A protein surface that mixes charged and greasy side chains sets a binder two chemical tasks at once. It has to cover the nonpolar patches, and it has to offer a partner to each charge it pulls out of water. The site on ribonuclease VapC considered here is such a surface, with arginines and acidic residues lying among aromatics, leucines and prolines.

The target sequence: MSVLVDTSVWVDHFRRPLPALIQLLRSDNVLTHPLVMLELACGTPPEPRARTLGDLALLRQTRLAMPGEVADWIERERLYGRGCGAVDCSLLASVLLTASTRLWTRDRRLAELAEQFGVHYVPPDLP

The starting binder, an antibody Fv: VH: QVQLQESGAGLVKPSETLSLTCGVAGGSIRGQWWSWIRQPPGKGLEWIGEIFHSGSTNYNPSLKSRVTISVDTSKSQFSLKLSSVTAADTAVYYCARSEIGLYGIEGFLYWGQGTLVTVSS VL: DIQMTQSPSILSASVGDRVTITCRASQSILSLLAWYQQKPGKAPTLVIYDATTLQSGVPSRFSGTESGTEFTLTISSLQPDDFATYYCQQNYDEPLTFGQGTKLEIK

Residues are numbered sequentially along each chain, not by an antibody scheme. Every structure and binding outcome below is computed, and none has been measured.

In the starting model, heavy-chain L102 in CDR-H3 sits against target W10, F14, D55 and L56. Heavy-chain W33, F52 and S54 gather around target R15, while the light chain reaches target R16, R26 and P127. This design is the current lead until a variant outranks it.

It would seem from the prediction that heavy-chain Q32L/W33Y/L102H leaves affinity lower. In the lead, heavy-chain Q32 grazes target P46 and E47, heavy-chain W33 lies against target R15 and hydrogen-bonds to its backbone, and heavy-chain L102 occupies the largely nonpolar patch around target W10. The variant cannot be placed reliably, so there are no new contacts to read. A polar histidine may suit that patch poorly, but any of the three substitutions could be responsible.

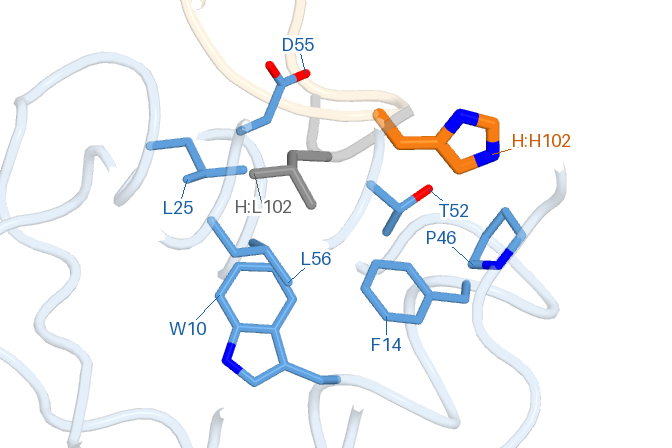
Heavy-chain L102H, with the old side chain gray, the new one orange, and target residues including W10, F14, D55 and L56 blue. Here and below, any dashes link polar atoms that lie close in one sampled model; only those that persist from model to model count as bonds in the text.

The computed verdict on heavy-chain G31K/S56R with light-chain Y49F is reduced binding. The original residues, in CDR-H1, CDR-H2 and the light-chain framework, only brush target T44, R15 and R51 respectively. No trustworthy complex emerges afterward. Adding positive charge near target R15 is one plausible cost, though the contacts cannot settle it.

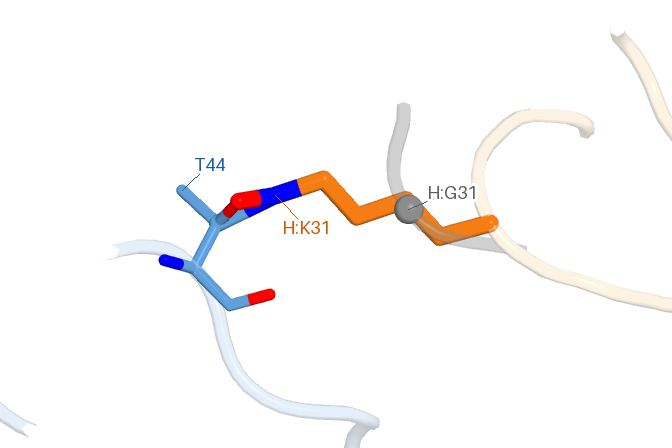
Heavy-chain G31K beside target T44.

Heavy-chain L102Y with light-chain S31T versus the current lead: the predicted advantage goes to the lead. Light-chain S31 had hydrogen-bonded to target R26, and the leucine had fitted against target W10 and F14. The variant's position is uncertain. Tyrosine may bring a hydroxyl that the patch cannot satisfy, or threonine's extra methyl may disturb the hydrogen bond.

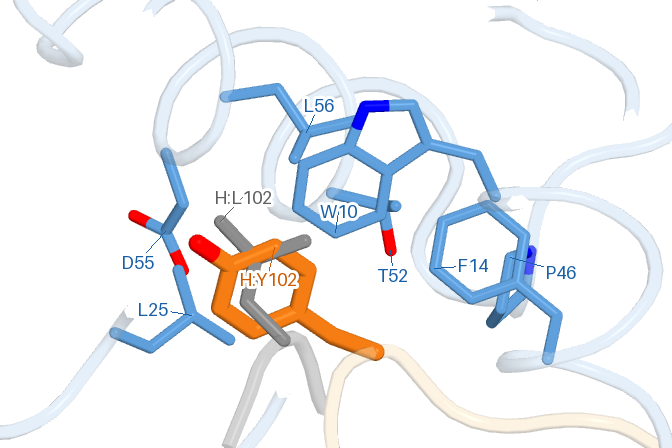
Heavy-chain L102Y among target residues including W10, F14, D55 and L56.

Heavy-chain S54D is predicted to be strongly affinity-enhancing. In CDR-H2, the serine's hydrogen bond to target R15 becomes a salt bridge. Aspartate is still short, but offers a full negative charge to arginine's guanidinium group, which probably explains the gain. Contacts also appear elsewhere: the backbone of heavy-chain I100 hydrogen-bonds to target R51, and light-chain L30 settles against target P19 and I22. This variant becomes the current lead.

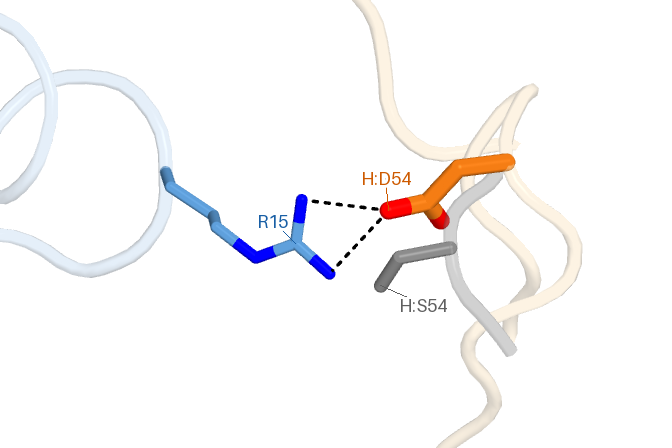
Heavy-chain S54D beside target R15.

Heavy-chain W33D with light-chain S31D yields a binder expected to grip the target far less firmly. In the lead, the tryptophan covers target R15 and R16 and hydrogen-bonds to the former's backbone, while the serine just reaches target R26. The variant finds no dependable binding position. Placing acids near arginines is apparently not enough, perhaps because aspartate can replace neither tryptophan's broad face nor its hydrogen-bond donor.

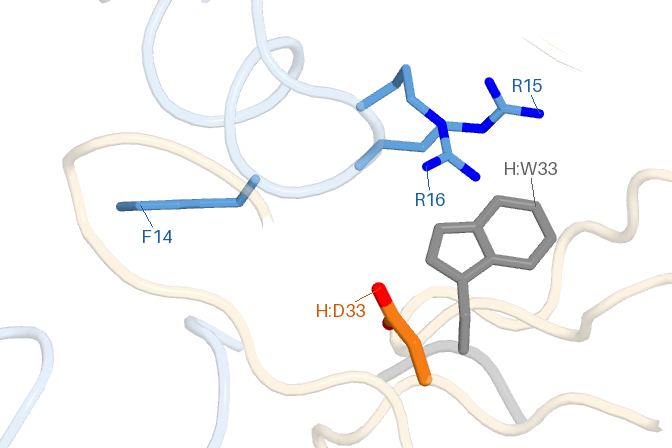
Heavy-chain W33D with target F14, R15 and R16.

Swapping in heavy-chain R30Y/Q32N makes for a stronger predicted binder. Both CDR-H1 positions had only skimmed the target. Now the tyrosine rests on target T44, and the shorter amide of asparagine hydrogen-bonds to the backbone of target E47. Heavy-chain S28 also meets that glutamate, and the light-chain L30 backbone bonds to target R26, although heavy-chain I100 loses its bond to target R51. A closer fit to the target's loop seems the likely benefit, and both substitutions are carried forward.

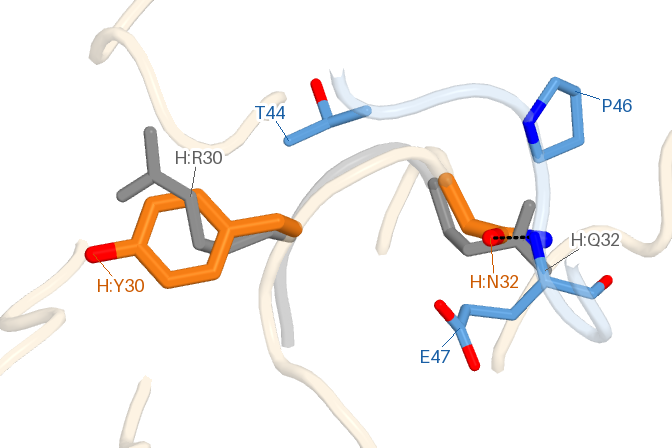
Heavy-chain R30Y/Q32N with target T44, P46 and E47.

Heavy-chain G31F/D54Y/Y103S would seem to leave modelled affinity far lower. The glycine had lain close to target T44, P45 and P46, the aspartate had paired with target R15, and the CDR-H3 tyrosine had covered target L25 and R26. No reliable arrangement replaces these contacts. Losing the salt bridge is a natural suspect, though a phenylalanine could also crowd the target's loop.

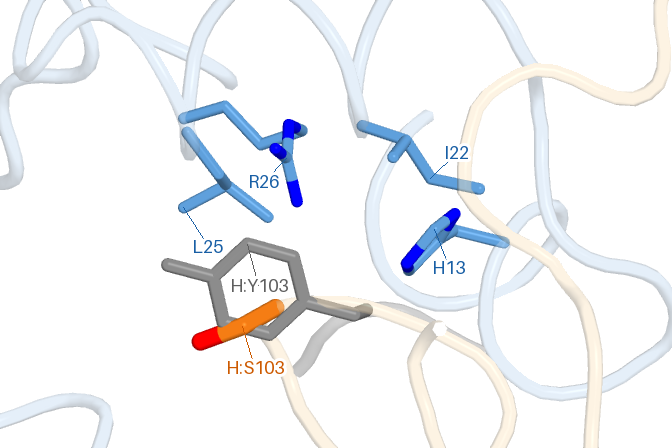
Heavy-chain Y103S with target H13, I22, L25 and R26.

For heavy-chain D54S/Y103H, the predicted verdict is greatly reduced binding. The restored serine holds no consistent contact with the target, and histidine only glances off target H13, I22, L25 and R26, where tyrosine had pressed against the last two. Given what the aspartate achieved alone, its removal probably accounts for much of the drop.

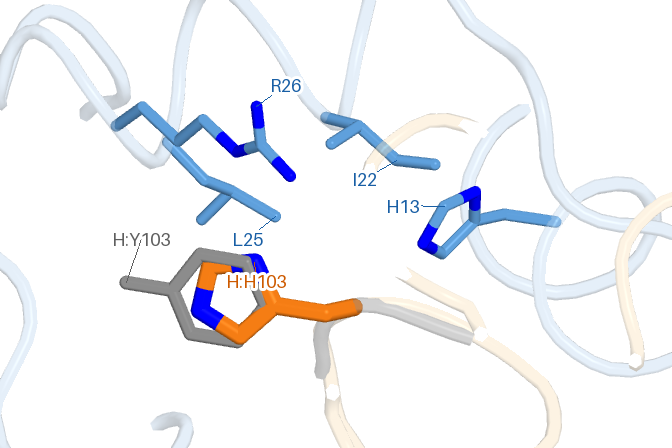
Heavy-chain Y103H with target H13, I22, L25 and R26.

Set heavy-chain E99Y/E106D with light-chain L30Q against the current lead, and the computed advantage stays with the lead. Where heavy-chain E99 hardly reached target E47, tyrosine lies across target P46, E47, P48 and R51 and hydrogen-bonds to target T52. Heavy-chain D106 keeps the salt bridge to target R51. However, light-chain Q30 gives up leucine's contacts with target P19, I22 and R26, light-chain L32 leaves target P17, and heavy-chain I100 leaves target P46. The lost nonpolar packing may outweigh the additions.

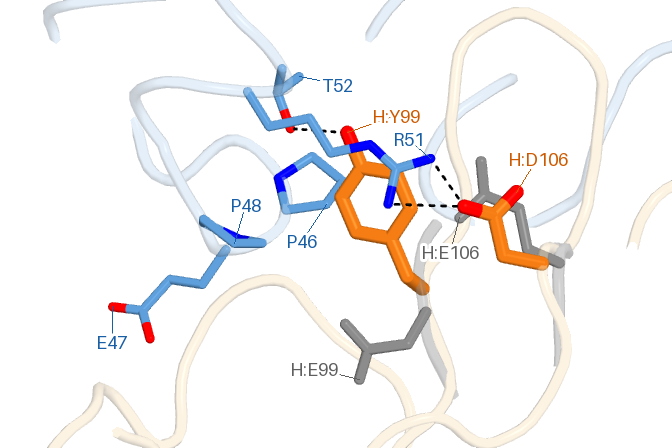
Heavy-chain E99Y/E106D with target P46, E47, P48, R51 and T52.

Heavy-chain F52Y/Y103G comes out as roughly affinity-preserving in the prediction. Either ring at heavy-chain 52 lies against target R15. Glycine surrenders most of the packing on target L25 and R26, but heavy-chain L102 picks up target L59 and light-chain L32 picks up target I22, possibly in compensation. A large side chain at heavy-chain 103 thus looks dispensable here. The lead is unchanged.

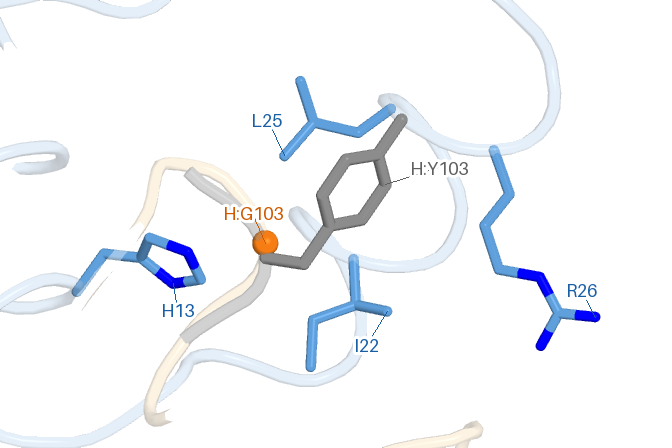
Heavy-chain Y103G with target H13, I22, L25 and R26.

Light-chain L30Y/L32I/E94P yields a binder predicted to hold the target more firmly. In CDR-L1, tyrosine keeps leucine's contact with target P19 and trades those with target I22 and R26 for a hydrogen bond to the backbone of target P127. Isoleucine retains target P17 and takes over target I22. In CDR-L3, proline still leans on target R16 but cannot form glutamate's salt bridge. Better nonpolar fit or a stiffer loop might repay that loss. The three enter the lead together, with no way to divide the credit.

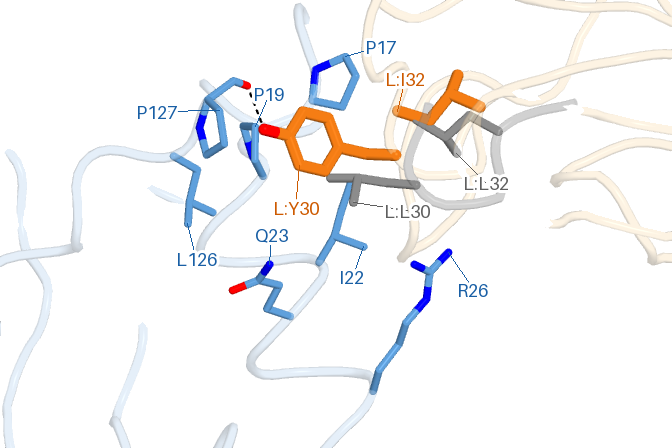
Light-chain L30Y/L32I with target residues including P17, P19, I22 and P127.

Swapping in heavy-chain Y103L is expected to leave an about equally good binder. Leucine covers target L25 and R26 as tyrosine did, while light-chain S31 loses its hydrogen bond to target R26. Neither the ring nor its hydroxyl appears necessary, but with no clear gain the lead keeps its tyrosine.

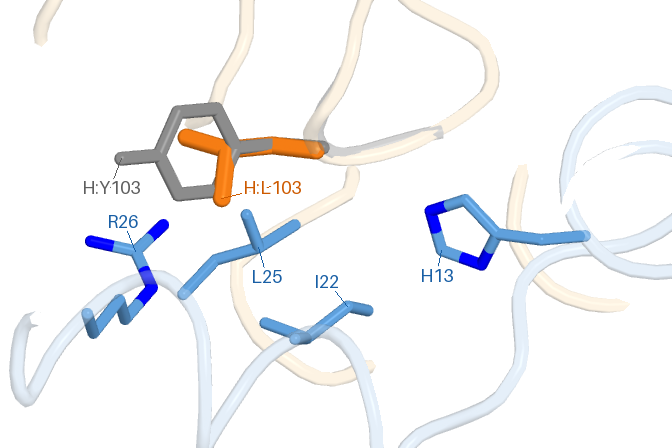
Heavy-chain Y103L with target H13, I22, L25 and R26.

It would seem that heavy-chain E50R/L102F/Y103W leaves computed affinity about where it was. The arginine forfeits glutamate's salt bridge to target R16, but light-chain D93 forms one instead. Phenylalanine keeps leucine's contacts and adds target L25, and tryptophan extends tyrosine's reach to target I22. Since a ring can fit at heavy-chain 102, polarity may matter more there than size, although that position is never changed alone. The lead stays as it is.

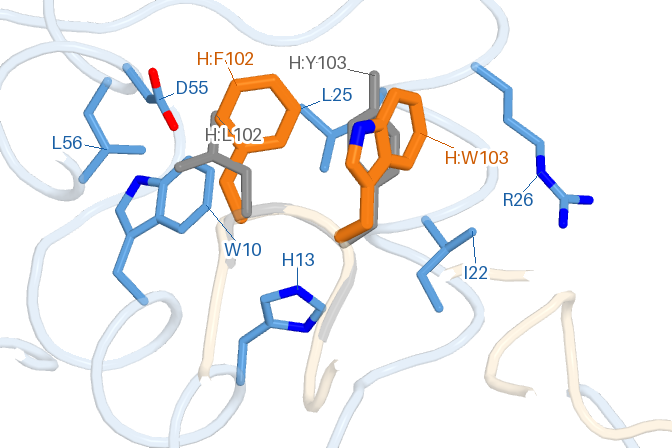
Heavy-chain L102F/Y103W with target residues including W10, I22, L25 and L56.

The modelled verdict on heavy-chain E99D with light-chain Y30L is reduced binding. The shorter acid loses an already faint contact with target E47. Leucine stays on target P19 and exchanges tyrosine's hydrogen bond to target P127 for a backbone bond to target R26. Nearby, light-chain S31 releases target R26 and light-chain I32 releases target I22. These losses suggest that the tyrosine helps seat CDR-L1, though the heavy-chain substitution may contribute. Neither is kept.

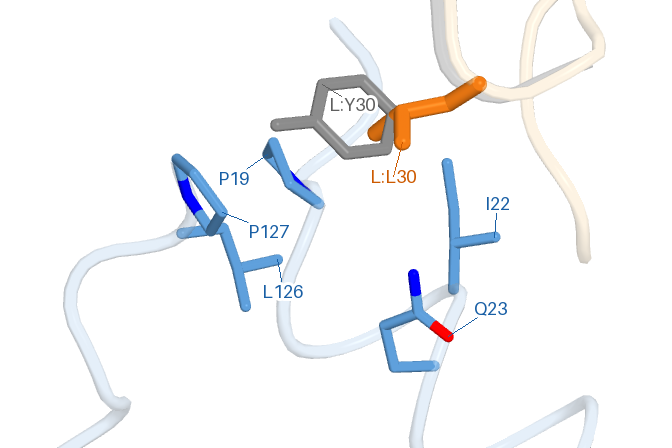
Light-chain Y30L with target P19, I22, Q23, L126 and P127.

The best design overall carries heavy-chain R30Y/Q32N/S54D and light-chain L30Y/L32I/E94P. It ranks far above the start, and its interface is predicted with confidence.

Its sequence: VH: QVQLQESGAGLVKPSETLSLTCGVAGGSIYGNWWSWIRQPPGKGLEWIGEIFHDGSTNYNPSLKSRVTISVDTSKSQFSLKLSSVTAADTAVYYCARSEIGLYGIEGFLYWGQGTLVTVSS VL: DIQMTQSPSILSASVGDRVTITCRASQSIYSILAWYQQKPGKAPTLVIYDATTLQSGVPSRFSGTESGTEFTLTISSLQPDDFATYYCQQNYDPPLTFGQGTKLEIK

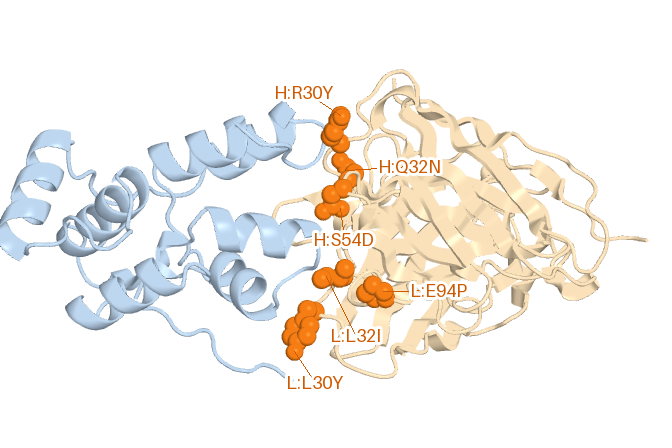
The whole final complex, with the target pale blue, the binder pale orange, and side chains that differ from the start as orange spheres.

Above all, the predictions favor a binder that surrounds target R15, with aspartate at heavy-chain 54 for its charge, an aromatic ring at heavy-chain 52 for its side chain, and tryptophan at heavy-chain 33 for its backbone. They also favor leucine or phenylalanine at heavy-chain 102 against target W10 and L56, and the best design retains an acid at heavy-chain 106 opposite target R51. At the edges, heavy-chain Y30 and N32 together suit the target loop from T44 to E47, while light-chain Y30, I32 and P94 together suit the stretch from target R16 to I22. Heavy-chain 103 is comparatively forgiving.

The clearest thing to avoid is losing the acid at heavy-chain 54. On the weaker evidence of combined substitutions, the predictions also disfavor polar rings at heavy-chain 102, replacing heavy-chain W33, and glutamine in place of a larger nonpolar surface at light-chain 30.